# Nanobody mutations at a charged helical site on CheD

The site on the probable chemoreceptor glutamine deamidase CheD from Leptospiraceae poses a mixed chemical problem. Acidic and basic side chains share a helical surface with methionine, valine and alanine, beside a loop of small residues. A binder must cover the nonpolar groups while leaving the charges access to water or to polar partners. All structures and binding outcomes here come from computation, not measurement.

Target sequence: MNSMKPSVQEIYLQPGEYFWGGENNRVKTLLGSCVAICIWHPRFKIGGMSHCLLPSRGSQGGEQPQAELSGKYVDECLEIFFREMVRAGTRKQDYVVKVFGGGNMFELKDPSGATVGERNIEMLKVVLAREGISIAAQHLGGKGHRNVIFQLWNGDCWVKHADLLLPTGHEET

Starting nanobody: QVQLQESGGGLVQAGGSLRLSCAVSGITFKVDLAYWYRQAPGKQRELVAIISFLGVTYYADSAKGRFTISRDNTKNTVYLQMDNLKPEDTAVYYCNAYVGRRSYWGQGTQVTVSS

A model of the two together, with the target as the first chain:
């Protein structure tokens, strides 16, 4: 283990935000029913984290061109990250992808019996699958919040999963 | 042992329809994410469609508007309805599905569309 302590820039993501950076970054977020995607290049130690509210923007009233991608949506945030990968001269298969969230805070369900968190997880899986992205690690579903910490210098994600009653947990390898 | 068995392929004239089935057997977990792929001679295998357990779908551009993926979770079967078929749809069609943490492939079913 090296004795050097690098200067660490702390980033906290609010819902709908994303971050792309390098090995001096630690990124944190708190997830309820939302999902986070952590993407990391093992050799260049660059990557990003998102806090996505909804799977996709969906159909908007009328036919309008999309001028700007939003971190609110899983599919658009992935496109943002793909553009960063191209700018870095890398390929999406070079990255390690980990996903978190989709918790059920209140056991509310739509008429089909699915929670908001479950729908976010379902779309997350479909979007990643269509892009051919394998999930290296995941911590999805269940009850309660997740505090997630993503360390870009080594790609580790730390997860503390809180039940509405008894929080605790973490783990990622 | 988990097995995926495709059926419903065959020879059809352009403009015709086929319905492919992928029956999943030997499972103790639900069929989760499921896919249809195809591979034409001399070409790379390409994604056709995806369906999640709850019915969220995705279609490749070549399939949109003509193909419909669906599933019957009580029969652990995934379907691909193919309408308005074209000669360029000629390929071996493969089912791929997650059961538990692993994905499994079928052996494929040939679809041939004559002009």
């Amino acid at each position: 283990m090296n004795s050097m302590k690098p200067s660490v820039q702390e980033i906290y993501l609010q819902p709908g935000e994303y971050f792309w950076g390098g090995e001096n970054n630690r990124v944190k977020t708190l997830l309820g029913s939302c999902v986070a995607i952590c993407i990391w290049h093992p050799r260049f130690k660059i990557g990003g984290m998102s806090h996505c509210l909804l799977p996709s923007r969906g159909s908007q009233g009328g036919e309008q061109p999309q001028a700007e991608l939003s971190g609110k949506y899983v599919d658009e945030c992935l496109e943002i990250f793909f553009r960063e990968m191209v700018r870095a001269g890398t390929r999406k298969q070079d990255y390690v992808v980990k996903v978190f969230g989709g918790g059920n805070m209140f056991e509310l369900k739509d008429p089909s019996g699915a929670t908001v968190g479950e729908r976010n997880i379902e779309m997350l899986k479909v979007v990643l699958a269509r892009e051919g992205i394998s999930i290296a690690a995941q911590h999805l579903g269940g009850k309660g919040h997740r505090n997630v910490i993503f360390q870009l210098w080594n790609g580790d994600c730390w997860v503390k999963h809180a039940d509405l009653l008894l929080p605790t947990g973490h783990e990622e390898t | 042992q988990v097995q995926l068995q495709e059926s419903g392929g065959g020879l059809v004239q352009a403009g015709g329809s086929l319905r492919l089935s992928c029956a999943v057997s030997g499972i103790t977990f639900k069929v989760d994410l499921a896919y249809w792929y195809r591979q034409a001679p001399g070409k790379q295998r390409e994604l056709v469609a995806i369906i999640s357990f709850l019915g969220v779908t995705y279609y490749a551009d070549s399939a949109k508007g003509r193909f419909t993926i669906s599933r019957d979770n009580t029969k652990n079967t995934v379907y691909l309805q193919m309408d308005n078929l074209k000669p360029e749809d000629t390929a071996v069609y493969y089912c791929n599905a997650y059961v538990g943490r692993r994905s499994y492939w079928g052996q494929g079913t040939q679809v041939t569309v004559s002009s």

Numbering runs sequentially along each chain rather than by an antibody scheme. Mutations are always in the nanobody, and each trial is compared with the baseline, the best design so far.

At the start, the nanobody's CDR1 meets target Lys125 through Asp32 and Leu33, and Ala129 through Tyr35. In CDR2, Ser52, Phe53 and Leu54 hydrogen-bond to target Glu122, while Ile50, Val56 and Tyr58 cover the stretch from Met123 to Arg130.

## Lys30→Pro

Lys30→Pro is predicted to be strongly deleterious. This CDR1 lysine has no steady target contact, yet the variant cannot be placed reliably on CheD. Proline restricts the backbone and may distort the loop that presents Asp32 and Leu33.

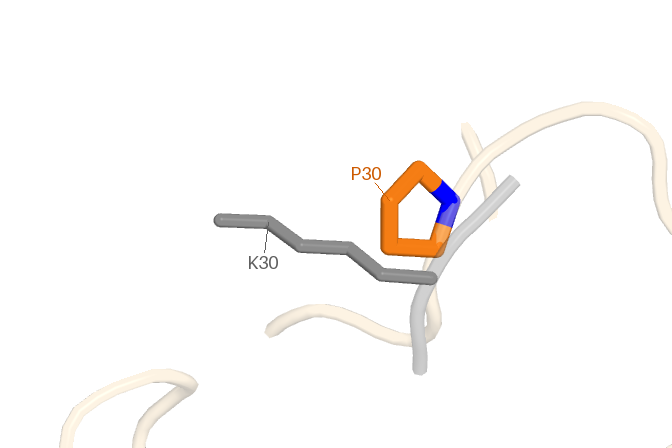
Lys30→Pro, with no target residue near enough to draw; close-ups show old side chains in gray, new ones in orange and target residues in blue. Throughout, dashed lines are the polar contacts of just the one model drawn; a bond that most other predictions lack is treated as absent in the text.

## Phe53→Asn

With Phe53→Asn, the modelled interaction gets much weaker, and the binding pose becomes uncertain. Phe53 bonds to target Glu122 through its backbone, which asparagine could also do. The ring may therefore support the shape of CDR2 in a way that a small polar group cannot.

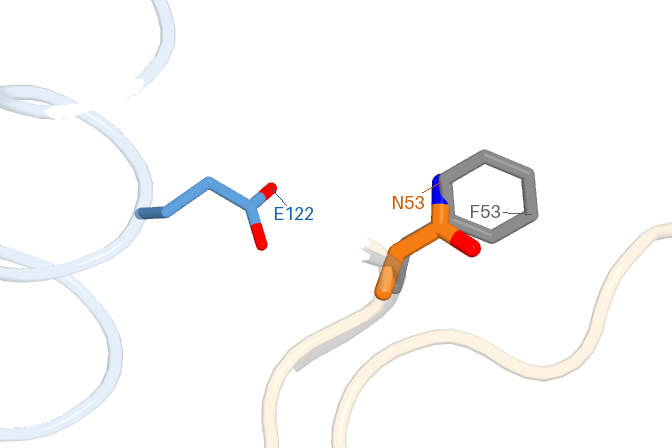
Phe53→Asn beside target Glu122.

## Leu33→Gly + Tyr58→Leu

Leu33→Gly + Tyr58→Leu is predicted to be highly deleterious, leaving no dependable pose. Leu33 normally rests against target Lys125, and Tyr58 against Arg130. Both mutations remove surface suited to covering long basic side chains, but their effects cannot be separated.

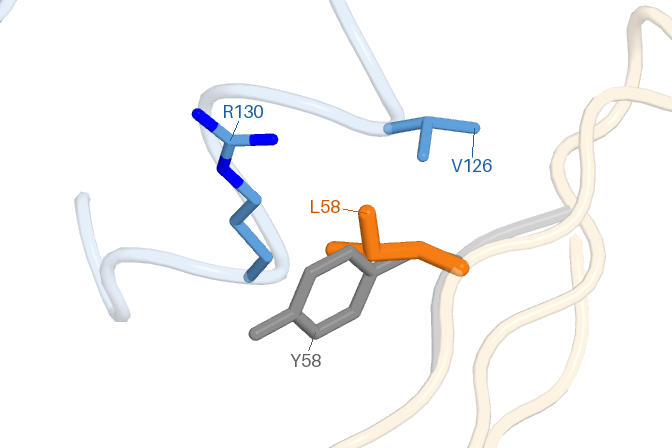
Tyr58→Leu near target Val126 and Arg130, with the variant superimposed on the baseline pose.

## Asp32→Ser + Leu33→Val

The modelled interaction weakens sharply with Asp32→Ser + Leu33→Val, and no convincing complex forms. Serine removes a like charge near target Glu122 but gives up the salt bridge to Lys125, while valine shortens the side chain lying against that lysine. Either loss could be responsible.

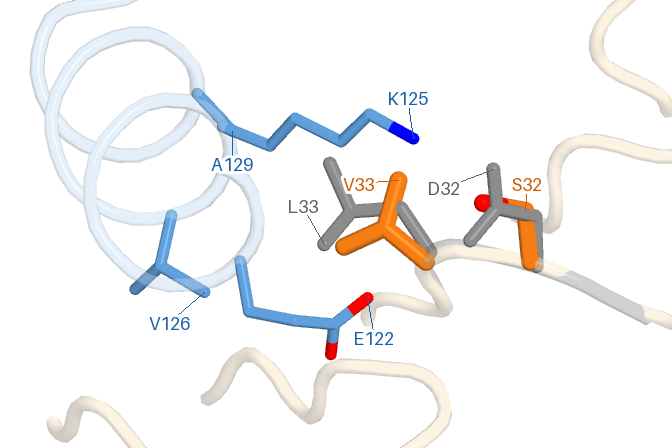
Asp32→Ser + Leu33→Val overlaid on the baseline pose, with target Glu122, Lys125, Val126 and Ala129.

## Leu33→Ile + Leu54→Val

Leu33→Ile + Leu54→Val has a large deleterious effect on predicted binding. The leucines contact target Lys125 and Glu122 respectively, whereas the variant has no well-defined pose. Both replacements stay hydrophobic but branch closer to the backbone, suggesting that shape matters at one or both positions.

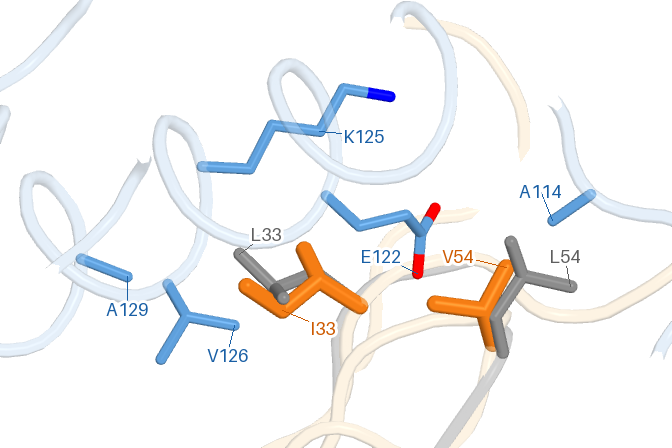
Leu33→Ile + Leu54→Val overlaid on the baseline pose, near target Ala114, Glu122, Lys125, Val126 and Ala129.

## Phe53→Met

Phe53→Met makes the modelled interaction weaker. The backbone hydrogen bond to target Glu122 survives, so the contacts do not explain the decline. Methionine may supply some of the hydrophobic bulk that asparagine lacks, without the rigidity of a ring.

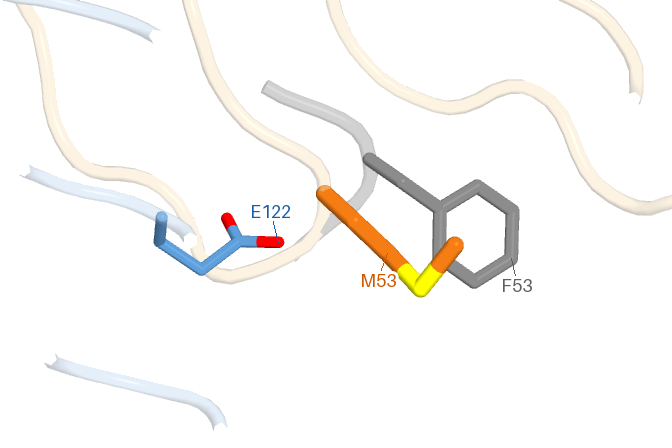
Phe53→Met beside target Glu122.

## Leu54→Tyr

Leu54→Tyr makes the modelled interaction stronger and enters the baseline. Leucine contacts only target Glu122. Tyrosine keeps that packing and the backbone hydrogen bond, and also reaches Glu118 and the loop residues Ser112, Gly113 and Ala114. The gain probably comes from this wider footprint, where a flat ring with a polar tip suits small residues and exposed backbone.

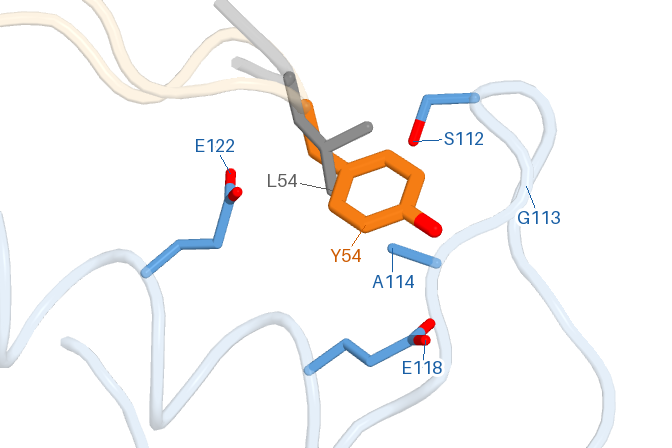
Leu54→Tyr with target Ser112, Gly113, Ala114, Glu118 and Glu122.

## Arg101→His

Arg101→His is predicted to be deleterious. Neither residue at this CDR3 position touches the target steadily, so direct contacts offer no explanation.

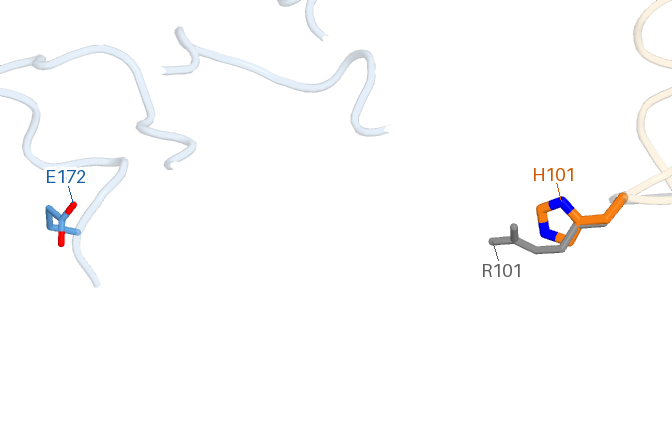
Arg101→His with target Glu172.

## Asp32→Tyr + Arg101→Leu

With Asp32→Tyr + Arg101→Leu, the modelled interaction gets far weaker and loses a reliable pose. A bulky neutral ring cannot reproduce the salt bridge from Asp32 to target Lys125. That is a plausible cause, although Arg101→Leu may contribute despite arginine's lack of steady contacts.

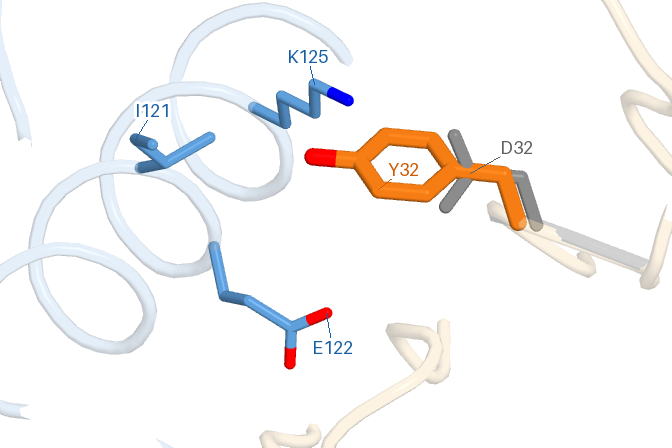
Asp32→Tyr superimposed on the baseline pose, near target Ile121, Glu122 and Lys125.

## Val56→Ile

Val56→Ile is predicted to be beneficial and joins Tyr54 in the baseline. Valine sits against target Met123 and Val126, and isoleucine keeps both contacts while adding Glu122. Its extra carbon appears to fill more of this largely nonpolar patch without changing the branching near the backbone.

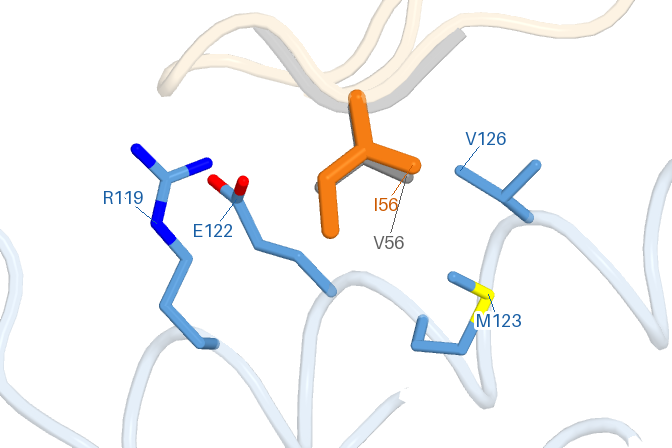
Val56→Ile with target Arg119, Glu122, Met123 and Val126.

## Gly55→Val

Gly55→Val is neutral for predicted binding and is not retained. Both residues only graze target Glu122, so the added side chain seems to find little to cover.

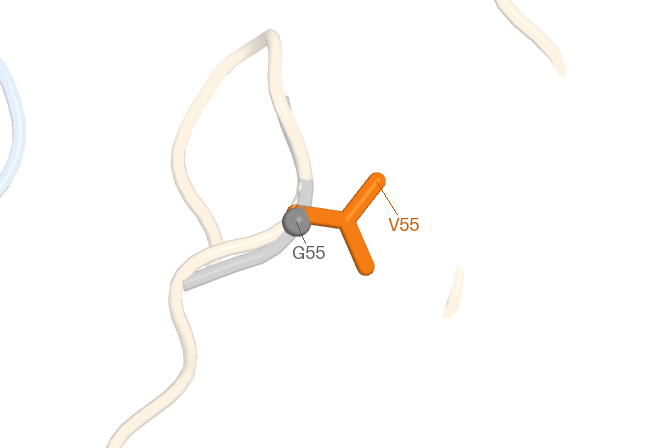
Gly55→Val, with no target residue close enough to show.

## Arg102→Gly

The modelled interaction gets weaker with Arg102→Gly. This CDR3 position has no lasting target contact before or after, leaving the cause unclear. Altered loop flexibility or charge is possible.

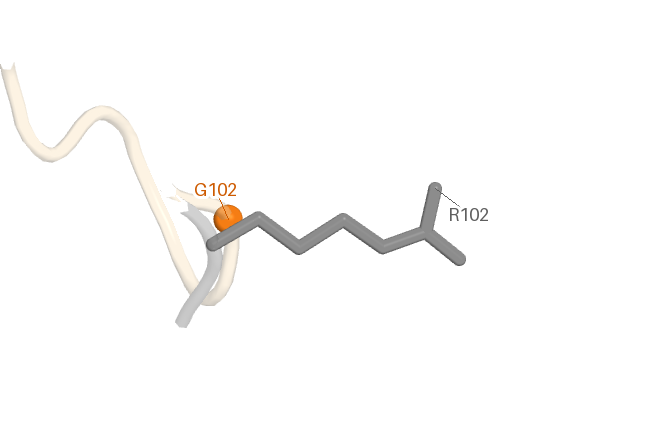
Arg102→Gly, with no target residue in drawing range.

## Phe53→Tyr

Phe53→Tyr is predicted to be neutral, and the baseline keeps phenylalanine. The backbone bond to target Glu122 persists, and the hydroxyl adds no contact. Set beside the asparagine and methionine results, this suggests that an aromatic ring is what the position needs.

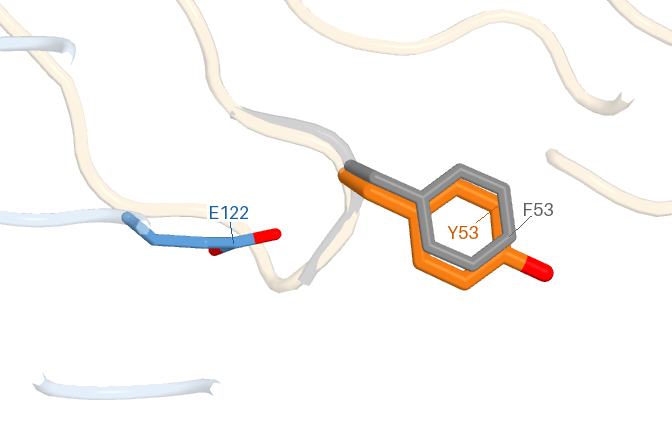
Phe53→Tyr beside target Glu122.

## Leu33→Trp

Leu33→Trp greatly weakens the modelled interaction. Where leucine fits against target Lys125, tryptophan yields no credible pose, perhaps because its double ring crowds the helix. Smaller residues and isoleucine also fare badly here, though only in double mutants.

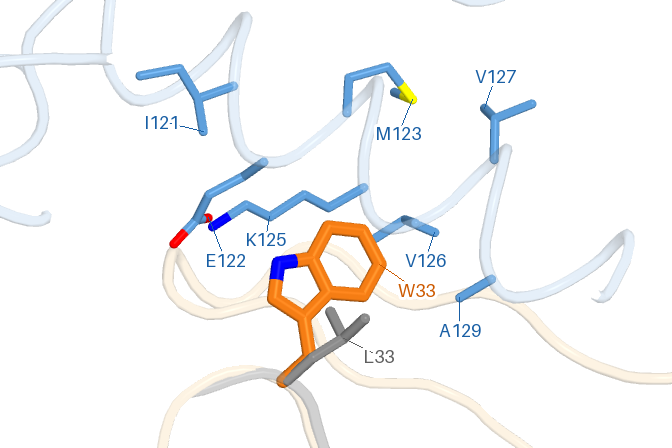
Leu33→Trp overlaid on the baseline pose, with target Ile121, Glu122, Met123, Lys125, Val126, Val127 and Ala129.

## Ser52→Leu

Ser52→Leu is predicted to be severely deleterious, and the pose becomes uncertain. Serine both sits against target Glu122 and hydrogen-bonds to it. Leucine has no hydroxyl to offer and probably forces nonpolar bulk against the carboxylate.

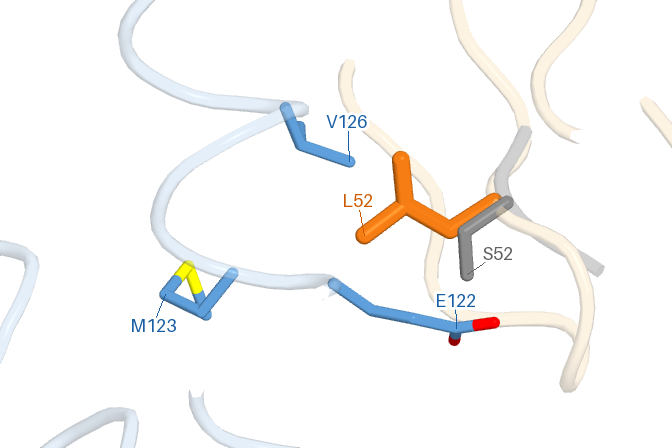
Ser52→Leu superimposed on the baseline pose, near target Glu122, Met123 and Val126.

## Lys30→Pro with Tyr54 and Ile56 present

On the current baseline, Lys30→Pro again makes the modelled interaction much weaker. As before, a position without steady contacts costs the complex its reliable pose. The CDR2 gains do not offset the presumed strain in CDR1.

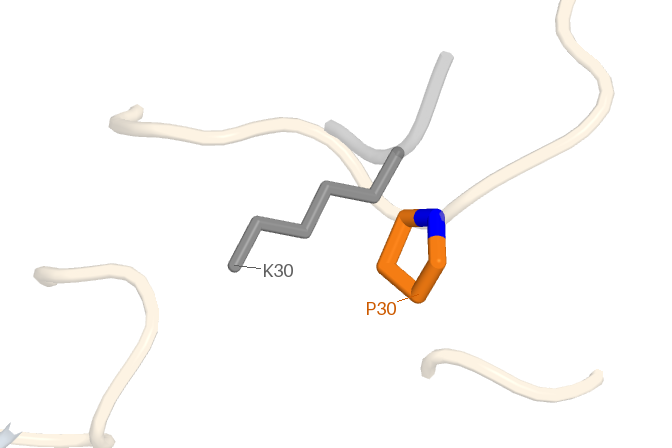
Lys30→Pro overlaid on the baseline pose, with no target residue near enough to draw.

## Tyr58→Trp + Arg101→Gly

Tyr58→Trp + Arg101→Gly is predicted to be beneficial, and both mutations are kept. Tryptophan lies against target Arg130 as tyrosine does, and its broader ring may better cover the arginine. Position 101 still makes no steady contact. Neither mutation is tested alone, so the gain belongs to the pair.

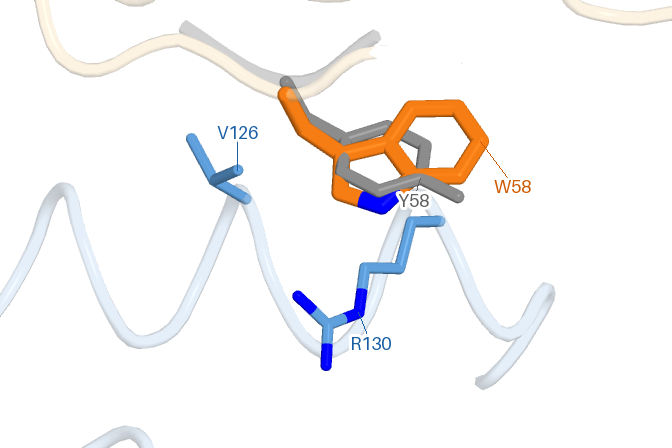
Tyr58→Trp with target Val126 and Arg130.

## The final design

The best design carries Leu54→Tyr + Val56→Ile + Tyr58→Trp + Arg101→Gly. Its modelled interaction is far stronger than that of the starting nanobody, and its interface is predicted with confidence.

Final sequence: QVQLQESGGGLVQAGGSLRLSCAVSGITFKVDLAYWYRQAPGKQRELVAIISFYGITWYADSAKGRFTISRDNTKNTVYLQMDNLKPEDTAVYYCNAYVGGRSYWGQGTQVTVSS

In this complex, Tyr54 also hydrogen-bonds to target Glu118 and the backbone of Gly113. Framework Leu47 joins Trp58 against target Arg130, and Ile50 touches Val126 as well as Ala129 and Arg130.

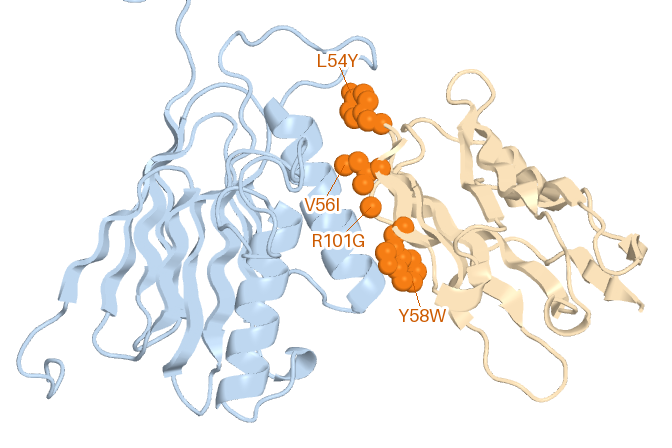
The final complex, with the target in pale blue, the nanobody in pale orange and the mutated side chains as orange spheres.

## What this site asks of a binder

The predictions favor an interface led by CDR2 and centred on target Glu122. On the nanobody, this means a small hydrogen-bonding serine at 52, an aromatic ring at 53, and tyrosine at 54 to reach the target's neighbouring loop. Isoleucine at 56 suits target Met123 and Val126. A large aromatic at 58 appears to suit Arg130, although that evidence comes from paired mutations.

In CDR1, the predictions favor keeping Asp32 and Leu33 against target Lys125, with the case for aspartate also resting on double mutants. Ile50 and Tyr35 cover target Ala129 but are never varied.

The predictions argue against proline at 30, tryptophan at 33, leucine at 52, and asparagine or methionine at 53. They also disfavor histidine at 101 and glycine at 102, so even positions without steady target contacts need care.